The target, an MGMT family protein from Actinospica (possibly a single domain of it): MTGSTSRPHVAPYVERVLALVRRIPPAKVMTYGDIAEFLEQGTARQVGAAMSGYGSTVPWWRVVNASGRLPENLRGEAAAHYLAEGTPFDLVGERVRLPRCRWDGSA

The starting nanobody, numbered sequentially rather than by an antibody scheme: QVQLQESGGGLVQPGGSLRLSCAASGSDFSRYNMGWYRQPPGKQREWVATIGSGGQMFYADSVKGRFAISRDNAKNTVYLQMNDLKPEDTAVYYCNAFNAAEQSWGQGTQVTVSS

Co-folded model of the target and the binder:
Amino acid sequence: MTGSTSRPHVAPYVERVLALVRRIPPAKVMTYGDIAEFLEQGTARQVGAAMSGYGSTVPWWRVVNASGRLPENLRGEAAAHYLAEGTPFDLVGERVRLPRCRWDGSA
Amino acid sequence: QVQLQESGGGLVQPGGSLRLSCAASGSDFSRYNMGWYRQPPGKQREWVATIGSGGQMFYADSVKGRFAISRDNAKNTVYLQMNDLKPEDTAVYYCNAFNAAEQSWGQGTQVTVSS
């Protein structure tokens, strides 16, 4: 028996991504690239992989691609979250209005 | 705070249809987004559909093409038309009303799809 009592197999990088996502305020979003830039580590693709594998426990709808979209299968549920939080959302394009809701990481 | 009451649940055979209603009172219904969630036996509540205060409609993949959400602001009512029902649609269906400030839930209505 080891002294470590918790063993989720989560790489330190993935945990940094998830921790940042938990900090994104309601009605604000970051792109995958914004997260990589803020952490000064990784790429948009690596952030996307982290979200795909481990994102279910964080406000995943607040992380979008450069056009303000999520994968197609998630857009309906994400829209319900955007309506609840007041996130600016373009119904026709099924995307958040990034200039209106992009979070820069400041408190 | 808005108060919600669901109706229209029942027992239906596979392939059948039901129309759920959710009547709202106590606040200006037209300013709320409305949603349907369901809780299958022994499982956690899951999202089904949402209709925004502006009329925009969103559906879970499992119900697209079979369910249709609508609202009648004059009657303060949201509807869920459920067609081509399957045993996996068996659940308690909950209506919810929400905006940026608050969220309210109905008491639920049972839908059972069984031969």

The site was a helical stretch of the target, comprising Gly76, Glu77, Ala79, Ala80, His81, Leu83, Ala84 and Glu85, together with the loop residues Pro26 and Leu91. The binder met it with its CDR loops and framework, where Trp47 lay against the target's Gly76 and Glu77. All structures and binding effects described here were computed, not measured. Throughout, edited residues belong to the binder and the partners they touch belong to the target.

The first variant was F58L+F98T. Phe58 in CDR2 had covered Gly76, Ala79, Leu83 and Leu91, while Phe98 in CDR3 had rested on Leu83 and Ala84. The pair was predicted to weaken binding, and no reliable complex emerged. Shrinking both residues at once may have removed too much nonpolar surface.

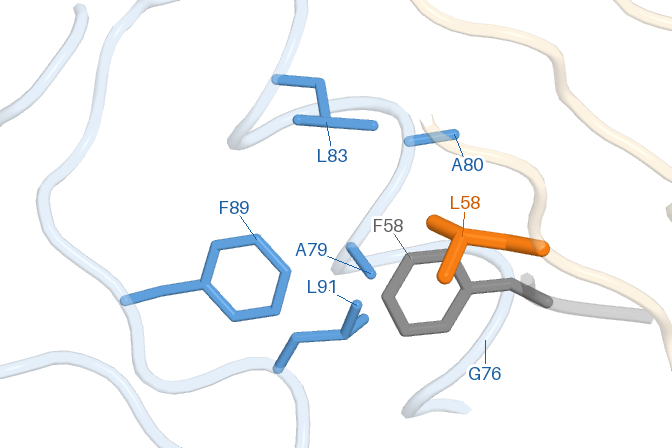
F58L beside the target's Gly76, Ala79, Leu83 and Leu91, with the old side chain gray, the new one orange and target residues blue. In every panel, a dashed line is a polar contact in that particular model; the text counts only contacts that most of the models share.

F98L+A100V again replaced the ring lying on Leu83 and Ala84, along with a CDR3 alanine that grazed Ala84 and Glu85. Predicted binding improved, and this became the best design so far. Leu98 settled against His81 and Ala84, while Val100 only brushed Ala84. A flexible aliphatic side chain may have fitted the helix better than a flat ring, though the edits were not separated.

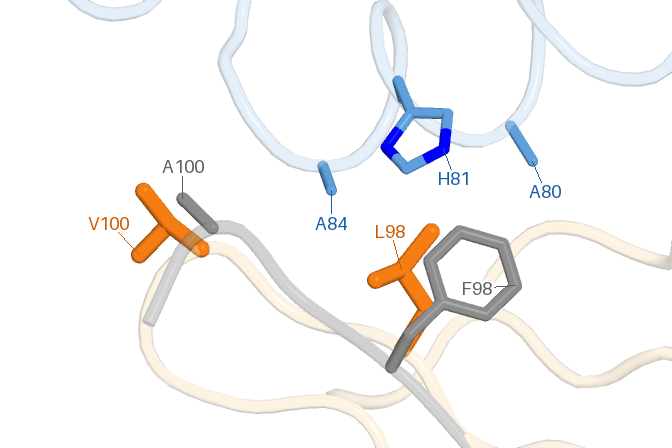
F98L+A100V near Ala80, His81 and Ala84, with the old binder laid onto the new pose.

L98F+V100A+Q103T undid those edits and also replaced CDR3's Gln103, which lightly touched His81. The variant underperformed in silico. Phe98 returned to Leu83 and Ala84, Thr103 had no steady partner, and the binder's Phe58 gained contact with Gly76. Framework Tyr37 lost its packing and hydrogen bond with the target's Glu77, and the binder's Gln56 left Leu83, suggesting that the CDR3 residues influenced how the whole binder sat.

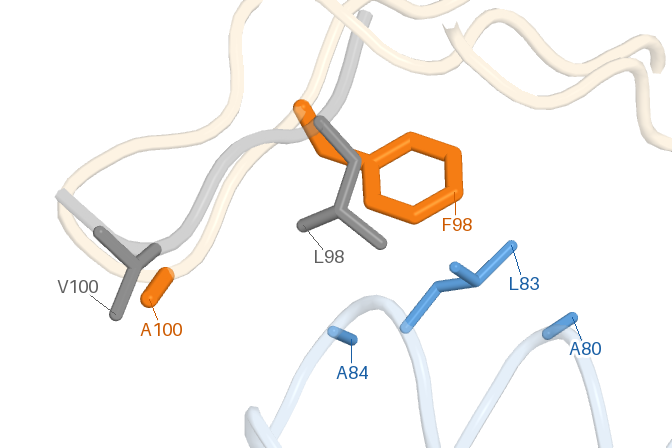
L98F+V100A near Ala80, Leu83 and Ala84, with the old binder laid onto the new pose.

N33V+Q56E+M57L altered CDR1's Asn33, which skimmed Ala80, Leu83 and Ala84, and two CDR2 residues: Gln56, lying on Leu83, and Met57, which had no steady contact. This was a far better predicted binder, and all three edits were carried forward. Val33 now packed against the residues that asparagine had skimmed, while the contacts at 56 and 57 were unchanged. Replacing a polar amide over a nonpolar patch was a plausible source of the gain, though it was not tested alone.

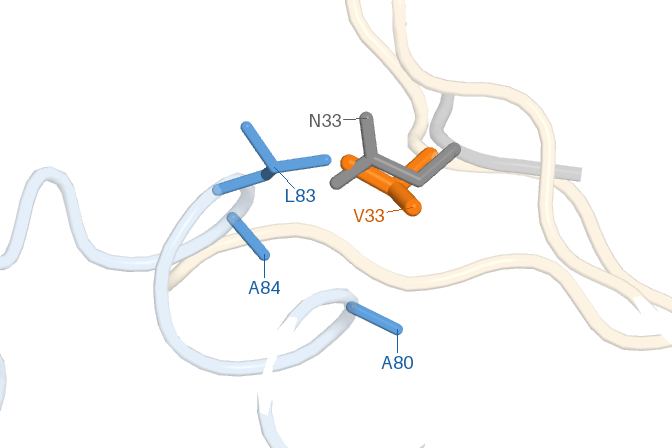
N33V facing Ala80, Leu83 and Ala84.

In F58Y+V100F, the outgoing Phe58 had contacted Ala79, Leu83 and Leu91, and Val100 had by now settled against Pro26 and Glu85. Predicted binding was greatly reduced, with no dependable placement of the binder. Either a hydroxyl in nonpolar surroundings or a large ring at 100 could have been responsible.

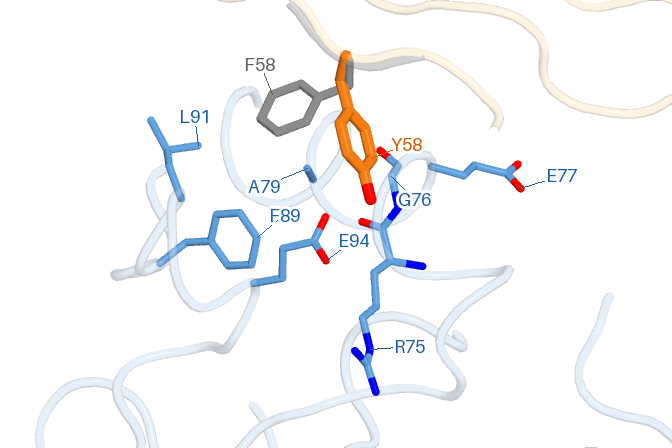
F58Y near Gly76, Ala79, Phe89 and Leu91, with the variant laid onto the earlier design's pose.

F58M+N99I+Q103S replaced the same phenylalanine, plus CDR3 residues in slight contact with Ala84 and His81, respectively. It was a much poorer predicted binder. Met58 kept the ring's partners and Ile99 still grazed Ala84, but Ser103 lost touch with His81, and the bond from the binder's Tyr37 to Glu77 disappeared. These small changes did not explain so large a drop.

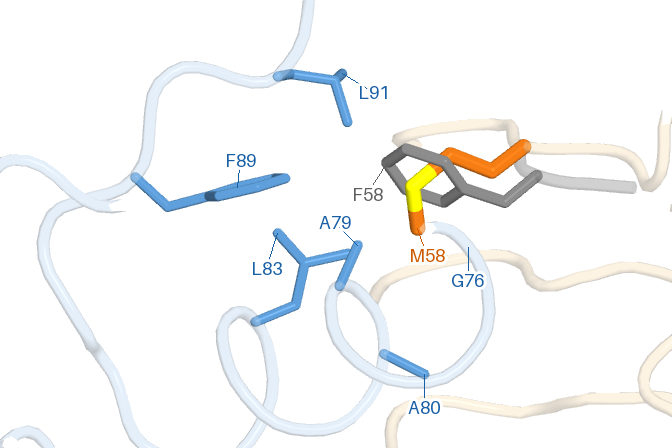
F58M among Gly76, Ala79, Leu83 and Leu91.

M34L+E56Q+F58L changed a CDR1 methionine with no steady contact, the glutamate on Leu83, and the ring on Ala79, Leu83 and Leu91. The variant outperformed the best design so far in silico and took its place. Leu34 remained out of contact, Gln56 stayed on Leu83, and Leu58 retained only Leu91. The hydrogen bond between the binder's Tyr37 and Glu77 was also lost, so the contacts offered no explanation for the gain. Leucine at 58 was evidently acceptable in this background.

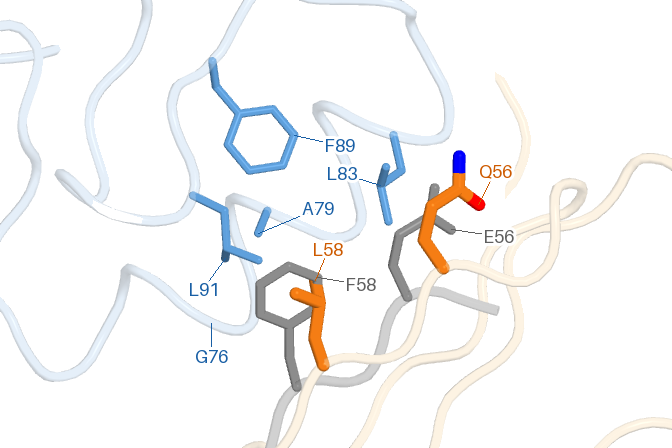
F58L+E56Q near Ala79, Leu83 and Leu91.

Q56E+L58V+Q103E replaced residues touching Leu83, Leu91 and, faintly, His81. Predicted binding was essentially unchanged, and the edits were not kept. Glu56 reached both Leu83 and Leu91, Val58 shifted to Gly76 and Ala79, and Glu103 had no steady partner. The binder's Tyr37 regained its bond to Glu77. Gains and losses may have balanced.

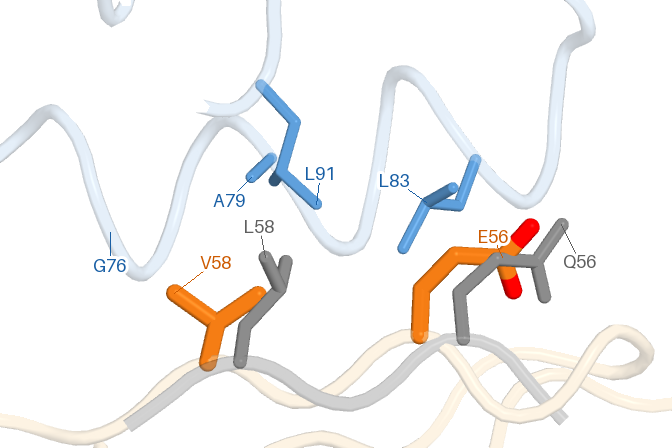
L58V+Q56E beside Gly76, Ala79, Leu83 and Leu91.

L58V+A101Y shortened the leucine on Leu91 and enlarged a CDR3 alanine that made no lasting contact. It performed about equally in silico. Val58 just reached Gly76, Ala79 and Leu91, and Tyr101 found no partner, suggesting that close packing at 58 was not essential.

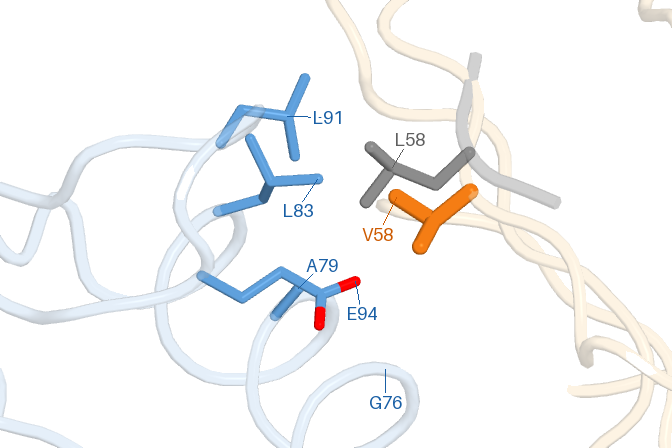
L58V near Gly76, Ala79 and Leu91.

G54E+Q56E+A101Y edited the glutamine on Leu83 and two residues off the interface, Gly54 in CDR2 and Ala101. Predicted binding stayed much the same. Glu56 kept the Leu83 contact, probably through the methylene groups it shares with glutamine, and the other new side chains did not engage the target.

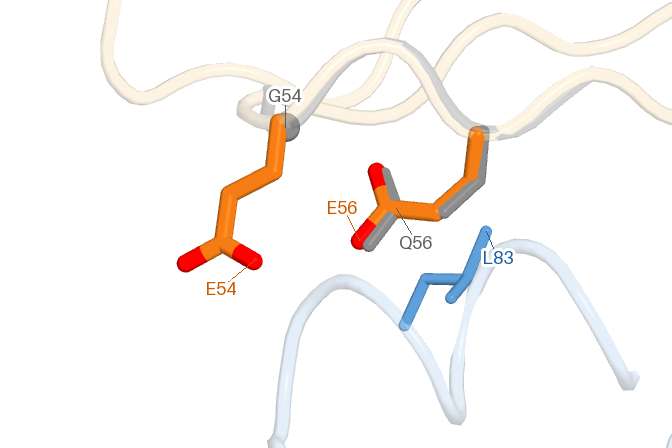
Q56E+G54E with the target's Leu83.

T50Y+G52F+Q56V lay wholly in CDR2, where Thr50 sat on Ala80, Gly52 grazed Leu83 and Gln56 leaned on it. The combination was predicted to weaken binding severely, and the binder could not be placed with confidence. Rings probably had no room where such small residues had already reached the helix.

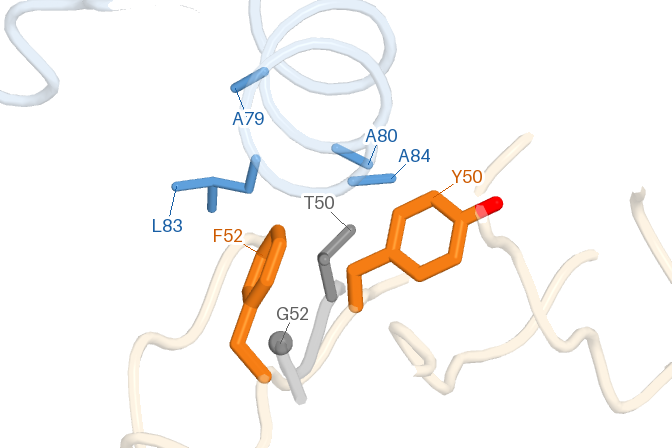
G52F+T50Y facing Ala79, Ala80, Leu83 and Ala84.

V33I+T50N+G52R changed the valine on Ala80, Leu83 and Ala84, the threonine on Ala80 and the glycine beside Leu83. It underperformed by a wide margin in silico and gave no trustworthy complex. Added bulk and polarity over the same nonpolar patch were likely causes.

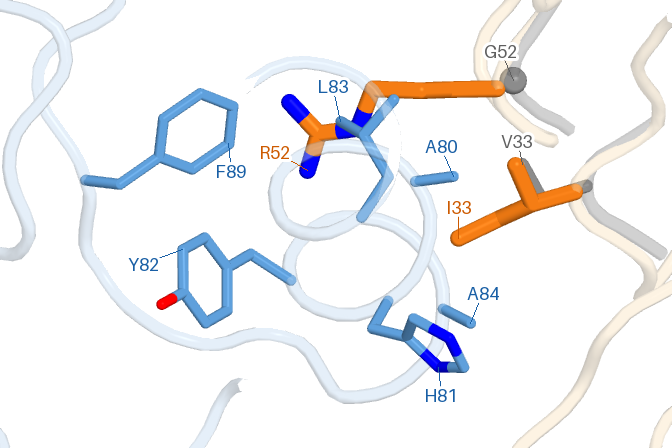
V33I+G52R near Ala80, Leu83 and Ala84, with the variant laid onto the earlier design's pose.

G52Y+V100Y put tyrosines in place of the glycine near Leu83 and the valine on Pro26 and Glu85. Predicted binding fell sharply, leaving the pose uncertain. Either ring might have crowded the target.

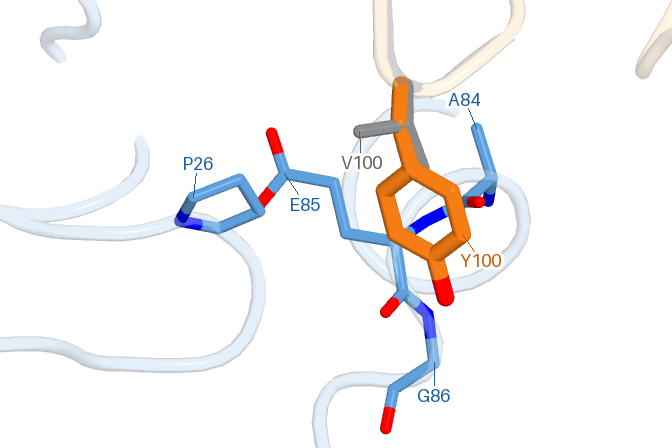
V100Y near Pro26, Ala84 and Glu85, with the variant laid onto the earlier design's pose.

L58F+V100R exchanged the leucine on Leu91 and the valine on Pro26 and Glu85. The result was a comparable predicted binder and was not adopted. Phe58 again covered Ala79, Leu83 and Leu91, the binder's Tyr37 bonded to Glu77, and the backbone of Arg100 formed a hydrogen bond with that of Ala84. Position 100 could therefore hold a long side chain, perhaps because arginine's charged tip could remain in solvent.

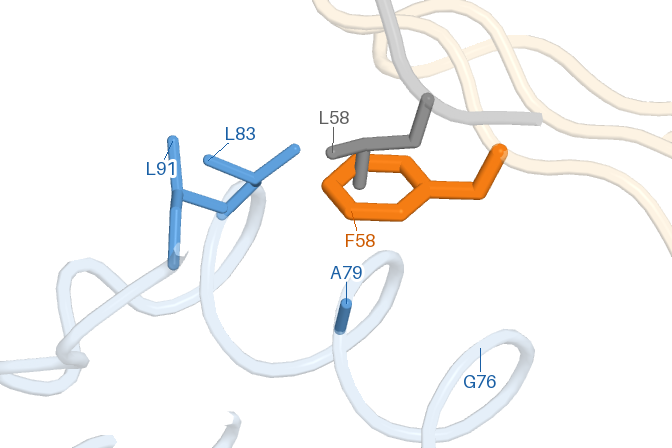
L58F against Gly76, Ala79, Leu83 and Leu91.

Q56H+L58F+L98D replaced the residues on Leu83 and Leu91, together with Leu98, which now lay across Ala80, His81 and Ala84. This was a far poorer predicted binder, with no credible pose. Phe58 had been tolerated before, so suspicion fell on the other edits, especially the aspartate, whose charge would be costly to bury against alanines.

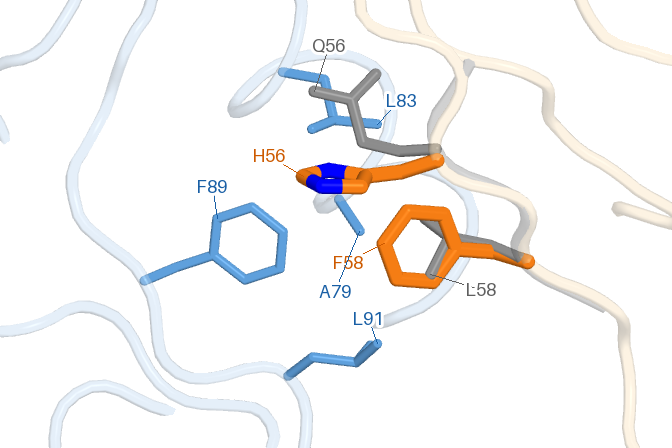
L58F+Q56H near Ala79, Leu83 and Leu91, with the variant laid onto the earlier design's pose.

G52R+L58M+V100I altered the glycine skirting Leu83, the leucine on Leu91 and the valine on Pro26 and Glu85. Predicted binding was heavily reduced, and no convincing arrangement was found. Arginine at 52 was the most drastic change, although Met58 had also appeared in an earlier steep decline.

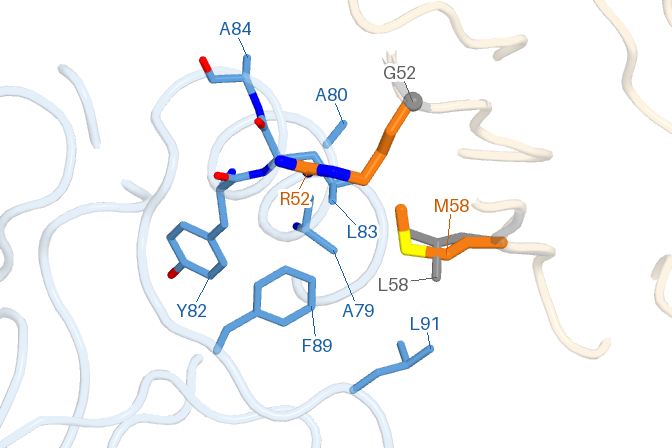
G52R+L58M near Ala80, Leu83 and Leu91, with the variant laid onto the earlier design's pose.

G52T+L58H+L98K brought polar side chains to positions that had met Leu83, Leu91 and the patch of Ala80, His81 and Ala84, respectively. The set was predicted to weaken binding greatly, and the complex was poorly defined. These mostly nonpolar surfaces probably offered little to compensate for stripping water from polar groups.

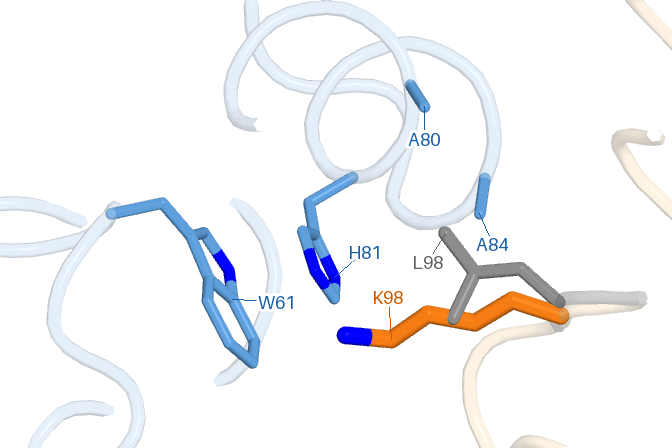
L98K near Ala80, His81 and Ala84, with the variant laid onto the earlier design's pose.

V33L+L98Y+V100M enlarged the two residues that shared Ala80 and Ala84, as well as the valine on Pro26 and Glu85. It strongly underperformed in silico, without a reliable pose. The side chains remained largely hydrophobic, so size or shape was the likelier problem.

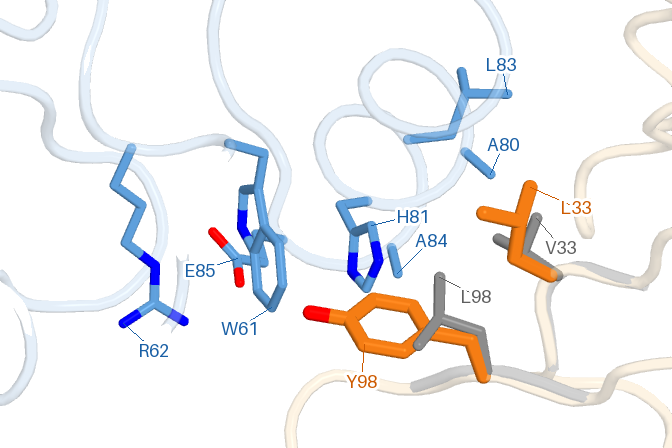
V33L+L98Y near Ala80, His81, Leu83 and Ala84, with the variant laid onto the earlier design's pose.

N99T+Q103R changed the residues that lightly touched Ala84 and His81. Predicted binding showed no clear change. Thr99 still brushed Ala84, while Arg103 lay against Glu77, formed a salt bridge with it and hydrogen-bonded to His81. The binder's Trp47 lost its Glu77 contact, however, which may have offset the new polar interactions.

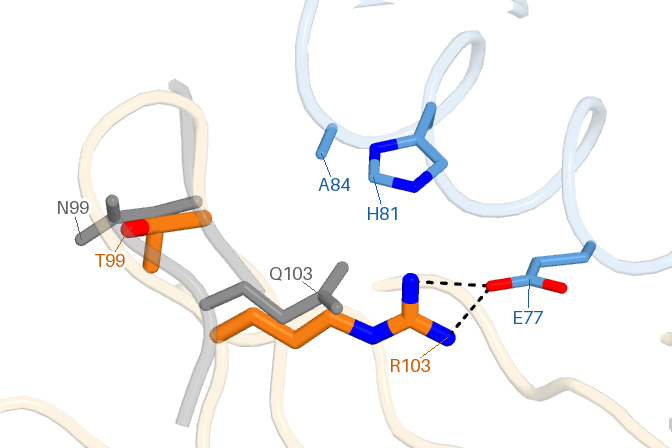
Q103R+N99T beside Glu77, His81 and Ala84.

The best design overall carried N33V+M34L+M57L+F58L+F98L+A100V. It was a far better predicted binder than the start, with a confidently modelled interface.

Its sequence: QVQLQESGGGLVQPGGSLRLSCAASGSDFSRYVLGWYRQPPGKQREWVATIGSGGQLLYADSVKGRFAISRDNAKNTVYLQMNDLKPEDTAVYYCNALNVAEQSWGQGTQVTVSS

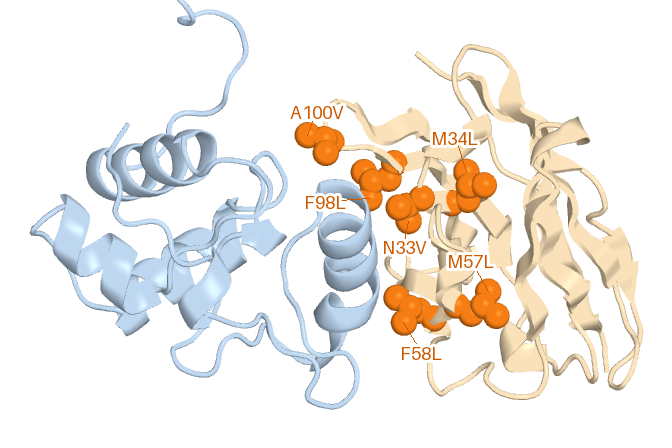
The final complex, with the target pale blue, the binder pale orange and the side chains that differ from the start as orange spheres.

On this target, the predictions favored modestly sized nonpolar side chains around Ala80, Leu83 and Ala84. The binder's Val33 and Leu98 covered this patch, with Thr50 on Ala80 and Gly52 close to Leu83, while its framework Tyr37 and Trp47 held the Glu77 end. Binder position 56 accepted glutamine or glutamate against Leu83, position 58 accepted leucine, valine or phenylalanine near Leu91, and position 100 accepted valine, beside Pro26 and Glu85, or arginine. Extra polar bonds to Glu77 brought no consistent predicted gain.

The predictions argued against replacing the binder's Gly52 or Thr50, going larger than valine at 33, and placing polar or charged residues at 98. Tyrosine, histidine or methionine at 58 and aromatic rings at 100 also appeared only in much poorer predicted binders. Because every variant combined several edits, these preferences remain inferences from recurring patterns.